# Side-chain changes in a minibinder against a helix-turn-helix protein

The target is a helix-turn-helix DNA binding domain protein from unclassified Casjensviridae, possibly represented here by a single domain.

Target sequence: MTTTPKRTGRPSKNPTEQTFKNNAIHALLIGKLPAPYVRMEPNGNQSILDTLRLARALGVSRYTVYRFLNDEKLSKKTAAGLVRISDGALEQSDVLPYLMRL

The site comprises the target's helical residues L52, R56, R62, Y63, T64, Y66 and R67, the loop from G59 to S61, and loop residues near the N-terminus. The binder is a helical protein of 93 residues.

Starting sequence: SLSEEERRRKRRAERVFDELERVGNRFMARYNELEAEAEAAGGGGGAAERARLERLLRRANRLEDEAMAAKDRHDAERLRELGRRYERLYDQL

The predicted pose of the binder on its target:
Amino acid sequence: MTTTPKRTGRPSKNPTEQTFKNNAIHALLIGKLPAPYVRMEPNGNQSILDTLRLARALGVSRYTVYRFLNDEKLSKKTAAGLVRISDGALEQSDVLPYLMRL
Amino acid sequence: SLSEEERRRKRRAERVFDELERVGNRFMARYNELEAEAEAAGGGGGAAERARLERLLRRANRLEDEAMAAKDRHDAERLRELGRRYERLYDQL
């Protein structure tokens, strides 16, 4: 019986909203993106990220949005797109930690 | 051995999913370009083209839902089928 430490980077790869809701990149986007990309849940208690609208605005599939939320890795194009659609709320330095290394 | 076989299935599915993701990204890039052109054109012709594009986008979204489920099952064969359907959808743009 072996435990899989979270710090070793072998978590489940299930692409669910629950998985990425604990990720720093998700928190960053929730805190920085304007409506309509961030909206209030119907119960009024929490903000949620509208991944379909985000994907459409970025010119990518929802796969790509879920992937970068789960993996916490952005391409240069996606990072630039996020800065652009944030209308000034996101700066380049906010997304730099998540840029893919070539 | 059971763990090793499952890891192999997962790796195969991930490779196919990566190809499908590339098709999806090409679709969305072209979709947005065409949608912007239809918006700029305006009138009845522009509205009809936007409606056509929206129908194609809805089909792409359903394919994406199926692909995410197939990826979670490590079902590379299903993912290949969905990829071919997505390519055909792209060709309709």

All structures and binding outcomes described here are computed rather than measured.

## 1. A29L and L57F

The binder is altered by A29L and L57F, and its predicted grip stays about the same. In helix 2, F57 keeps the leucine's packing against target R56 and also reaches L52, while position 29 in helix 1 only grazes the target before and after. Neither change is kept.

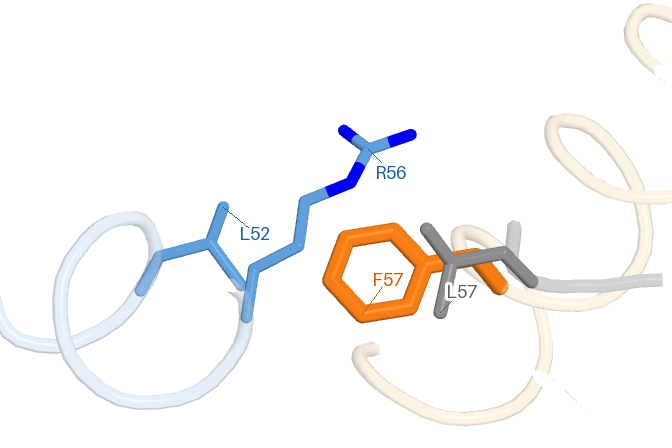
L57F beside target L52 and R56, with the old side chain gray, the new one orange and target residues blue. The close-ups each come from a single predicted structure, whose polar contacts are dashed; a bond that most other predictions lack is treated as absent in the text.

## 2. E64G

Carrying E64G, the candidate is predicted to bind worse than the starting design. E64, in helix 2, lies against target S61 and Y63 and holds R62 through a salt bridge and a hydrogen bond to its backbone. Glycine has no side chain to offer, which may explain why no reliable binding mode emerges.

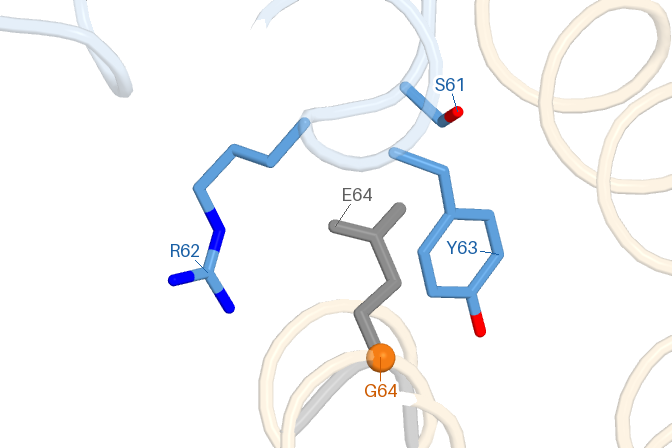
E64G laid onto the earlier pose, with target S61, R62 and Y63.

## 3. A29G and N32E

The predicted effect of A29G with N32E is reduced engagement. In helix 1, A29 originally brushes target G59, and N32 hydrogen-bonds to the backbone of R56. The candidate cannot be placed with confidence. Glycine may weaken the helix and glutamate lacks the amide's hydrogen-bond donor, so either could be responsible.

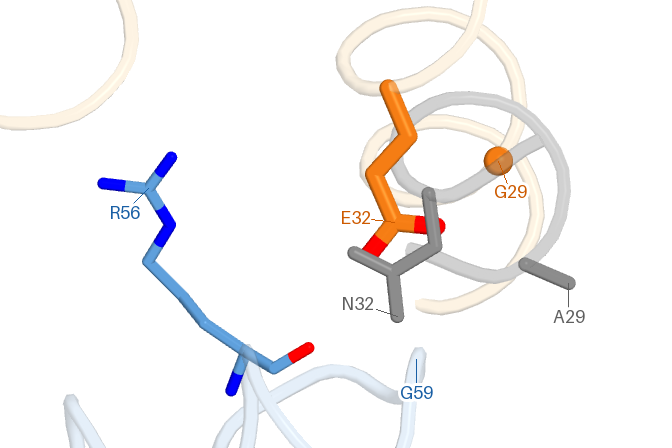
N32E and A29G near target R56 and G59.

## 4. K10G and E64R

Against the target, K10G with E64R makes for a far worse predicted binder. Binder K10, in helix 1, has no stable contact, whereas E64 pairs with target R62. Repulsion between arginines is a plausible cause, although the new geometry is uncertain and the glycine may contribute.

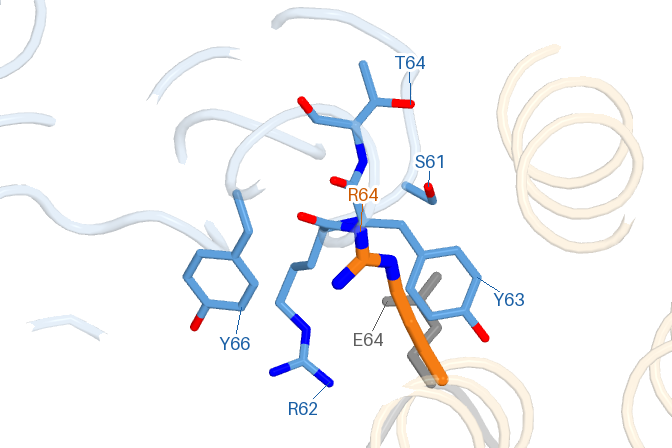
E64R laid onto the earlier pose, with target S61, R62, Y63, T64 and Y66.

## 5. E21K, Y31F and D72S

The changes E21K, Y31F and D72S loosen the predicted grip. In helix 1, E21 originally hydrogen-bonds to target T64 and pairs with R67, and Y31 hydrogen-bonds to target R56; D72 in helix 2 has no steady partner. The candidate gives no dependable complex. Charge reversal beside R67 is a likely contributor, but is not tested alone.

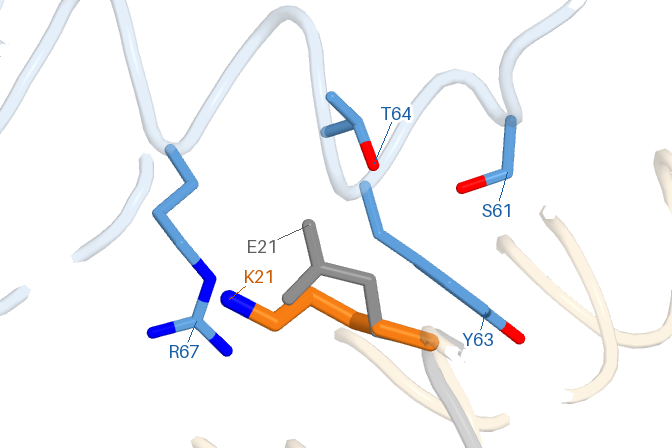
E21K laid onto the earlier pose, with target S61, Y63, T64 and R67.

## 6. D18E

With D18E, the candidate is expected to bind worse than the starting design. D18 in helix 1 forms a salt bridge with target R67. Glutamate preserves the charge, so its extra length may fit poorly, though the new arrangement is too uncertain to show this.

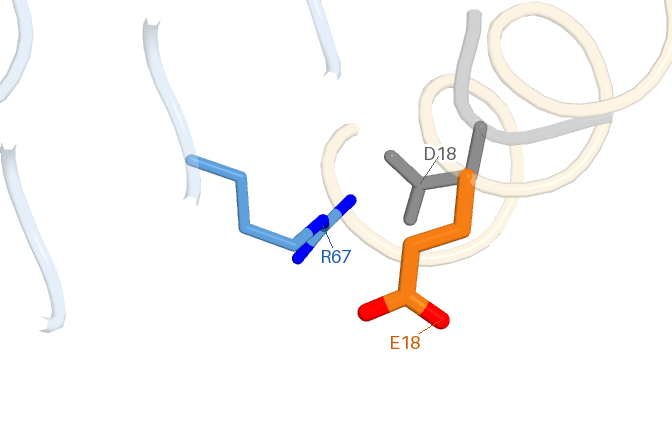
D18E beside target R67.

## 7. L57Y and D72N

Predicted engagement improves with L57Y and D72N. Binder Y57 packs against target L52 as well as R56, and N72 lightly touches target T19. The binder shifts: M28 trades target R56 for S61, M68 reaches target F20, and N32 loses its hydrogen bond. Since F57 made similar contacts without a gain, ring packing alone seems an incomplete explanation. Both changes are carried forward.

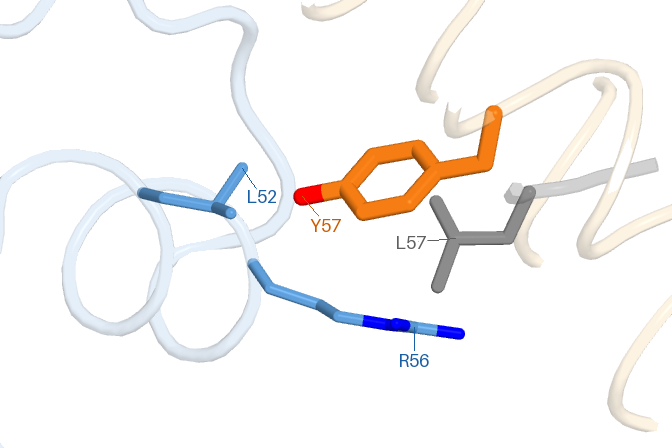
L57Y beside target L52 and R56.

## 8. Y31F

Y31F makes for an essentially unchanged binder in the prediction. The ring still rests on target R56 but loses its hydrogen bond, while binder N61 and E64 gain polar contacts with target R62. The hydroxyl appears dispensable, or its loss is compensated. The change is not adopted here.

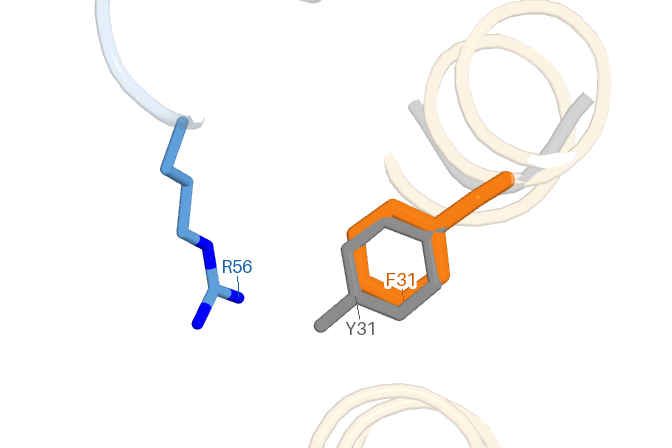
Y31F beside target R56.

## 9. A48E, Y57V and N72A

The binder is altered by A48E, Y57V and N72A, and its predicted grip is greatly loosened. All three lie in helix 2, where A48 has no steady contact and N72 only grazes target T19. No credible pose remains. Valine is short and a poor helix former, so it may forfeit the packing of Y57 against target L52 and R56, though its effect is not isolated.

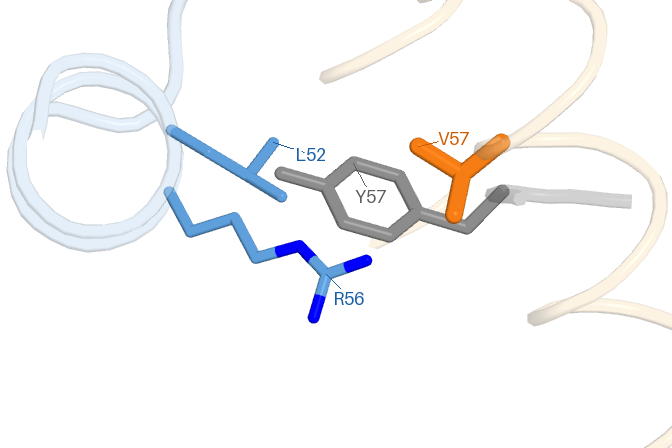
Y57V beside target L52 and R56.

## 10. M68F

Carrying M68F, the candidate is predicted to bind worse than the best design so far. M68 in helix 2 contacts target T19, F20 and Y66; phenylalanine keeps Y66 but exchanges the others for R62 and Y63. In this pose, the lost packing may outweigh the gains, which include polar contacts from binder N61 and E64 to target R62.

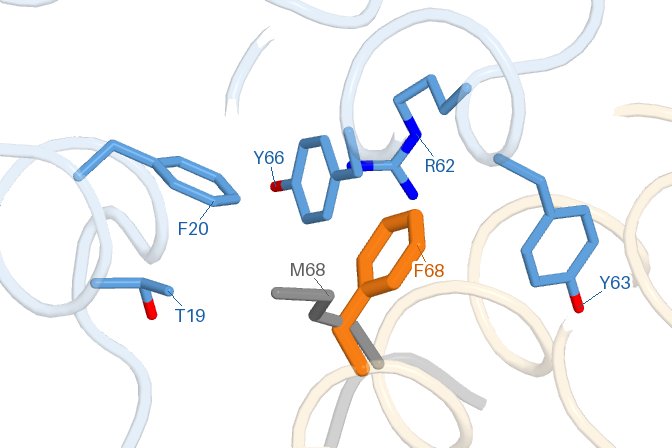
M68F among target T19, F20, R62, Y63 and Y66.

## 11. E4R

With E4R, computed engagement is comparable to that of the best design so far. Neither side chain at this early position in helix 1 makes lasting contact with the target, which probably explains the tolerance of a reversed charge. E4 is retained.

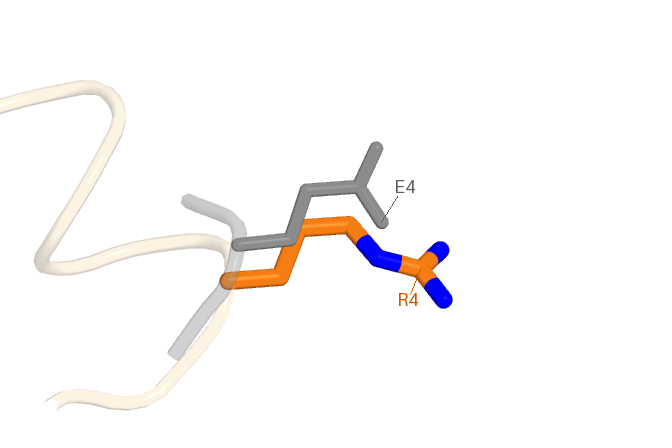
E4R, with no target residue close enough to be drawn.

## 12. E21G, N32L and E54V

Together, E21G, N32L and E54V make for a worse predicted binder. G21 gives up the hydrogen bond to target T64 and the salt bridge to R67, and V54 in helix 2 loses the salt bridge to target R56. Binder L32 now packs against R56, but Y57 no longer does. Removing acids from this arginine-rich surface plausibly accounts for the decline.

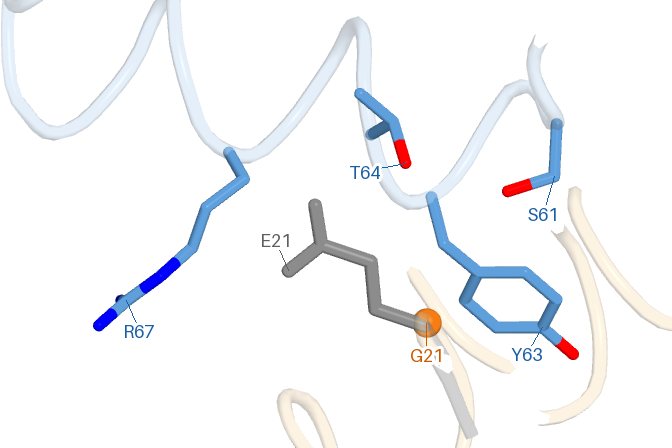
E21G near target S61, Y63, T64 and R67.

## 13. E54L, L63G and E64D

The changes E54L, L63G and E64D sharply loosen the modelled grip. Beforehand, binder E54 pairs with target R56, binder L63 skims target Y63, and binder E64 lies against target R62 and Y63. Afterwards there is no trustworthy placement. Lost charge, a more flexible helix 2 and a shorter acid could each contribute.

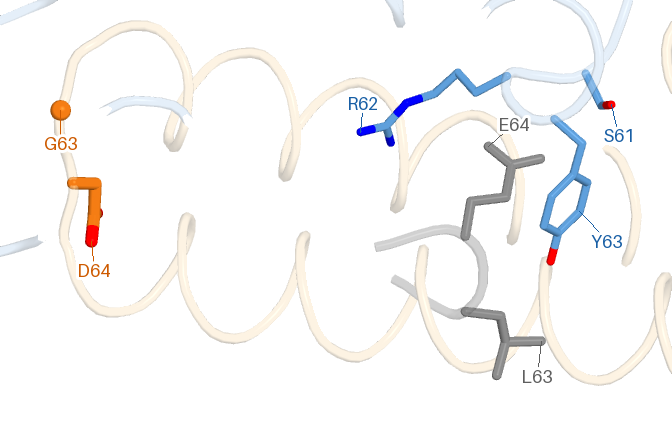
E64D and L63G laid onto the earlier pose, with target S61, R62 and Y63.

## 14. F17M

Carrying F17M, the candidate is predicted to bind far better than the best design so far. F17 in helix 1 contacts target Y63 and Y66, whereas methionine contacts only Y63. The pose shifts, returning binder M28 to target R56 and G59 and restoring the hydrogen bond from binder N32 to the R56 backbone, although binder L20 leaves Y63. The flexible side chain may let helix 1 seat more favorably. F17M is carried forward.

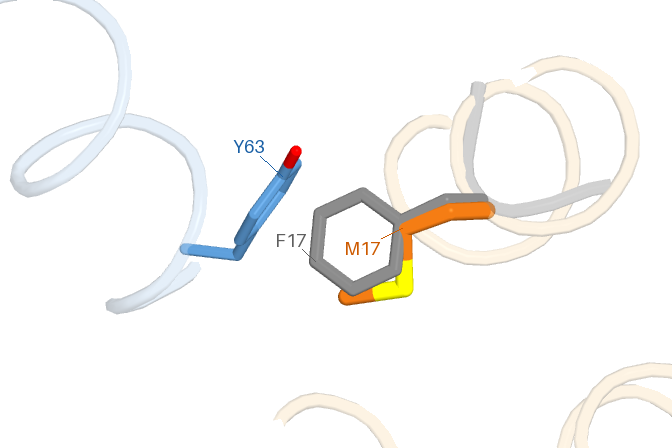
F17M beside target Y63, with the old binder laid onto the new pose.

## 15. E64W

Against the target, E64W makes for a far worse predicted binder. E64 here rests on target S61 and hydrogen-bonds to the backbone of R62 and Y63. A bulky indole cannot accept such bonds and probably crowds the site, consistent with the absence of a convincing pose.

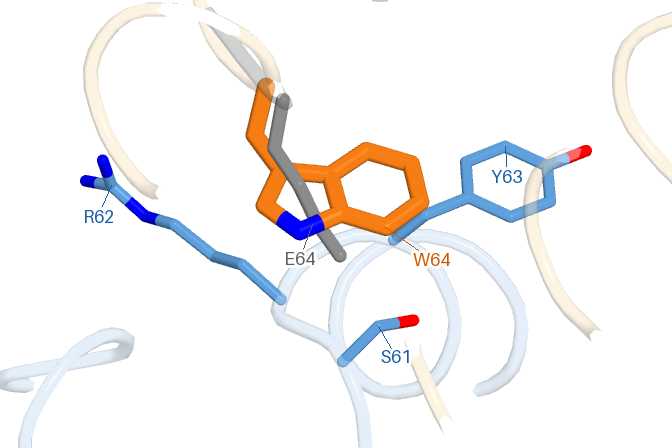
E64W near target S61, R62 and Y63.

## 16. R9K

R9K leaves predicted engagement about where it was. The change preserves a positive charge in helix 1, and neither residue has a stable partner on the target. R9 stays.

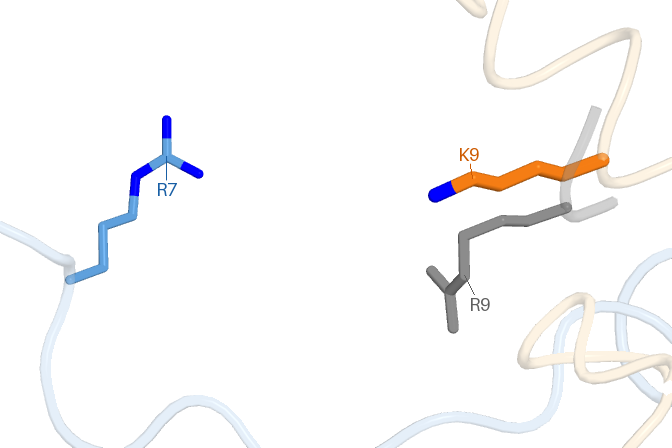
R9K near target R7.

## 17. Y31F, A48E and M68F

The binder is altered by Y31F, A48E and M68F, and its predicted grip is tightened. F31 stays against target R56 without the hydrogen bond, E48 makes no steady contact, and F68 adds target R62 to the methionine's Y63 and Y66. Salt bridges appear from binder E35 to target R56 and from binder E64 to target R62, while E64 releases S61 and Y63.

M68F was unfavorable alone, but M68 has since left target T19 and F20, so replacing it may now cost less. No single change can be credited, and all three are kept.

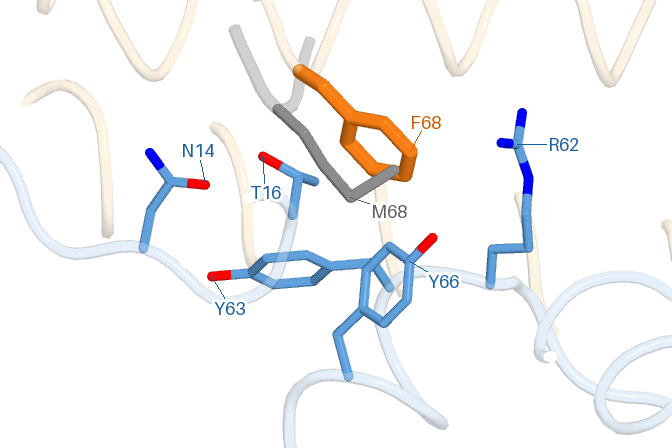
M68F among target N14, T16, R62, Y63 and Y66.

## 18. E21L, K71W and H74N

Carrying E21L, K71W and H74N, the candidate is expected to bind far worse than the best design so far. L21 still touches target Y63 but loses the polar bonds to T64 and R67. W71 in helix 2 loses the lysine's packing on target Y63, and binder loop position 74 has no steady contact either way. The losses at 21 and 71 are the likely causes.

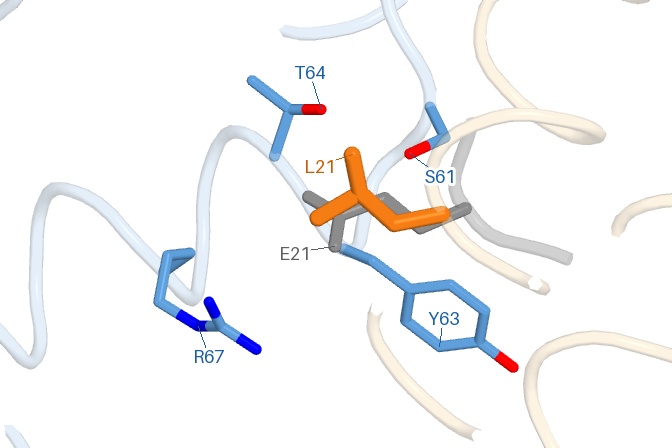
E21L near target S61, Y63, T64 and R67.

## The resulting design and what the target favors

Candidate 17 is the best overall. It carries F17M, Y31F, A48E, L57Y, M68F and D72N, has a confidently modelled interface, and is predicted to bind far better than the starting design.

Final sequence: SLSEEERRRKRRAERVMDELERVGNRFMARFNELEAEAEAAGGGGGAEERARLERLYRRANRLEDEAFAAKNRHDAERLRELGRRYERLYDQL

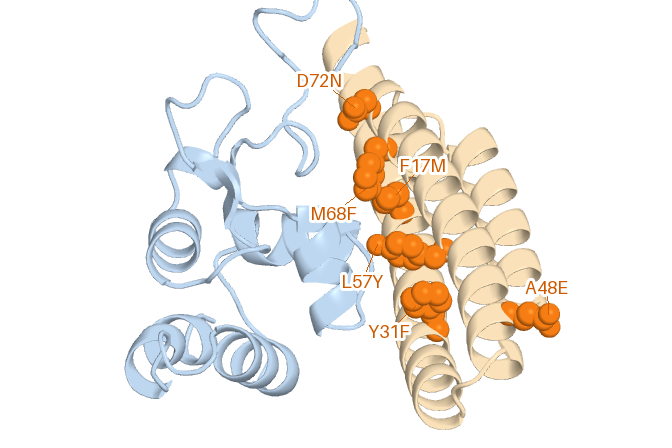
The whole final complex, with the target pale blue, the binder pale orange and side chains that differ from the start as orange spheres.

The predictions favor a binder that meets the target's arginines with acids: D18 and E21 for R67, E35 and E54 for R56, and E64 and D65 for R62. Binder N25, N32, N61 and N72 add hydrogen bonds, and M28 covers target R56, G59 and V60. Methionine at binder position 17, against target Y63, is the clearest individual gain. Tyrosine at 57 and phenylalanine at 68 are favored only as parts of combinations, while position 31 accepts either ring.

The predictions disfavor lengthening D18 and replacing E21 or E64. Every candidate that replaces either glutamate fares worse, although E21 is only ever changed alongside other residues. Changes at binder positions 4 and 9, outside the interface, bring no predicted benefit.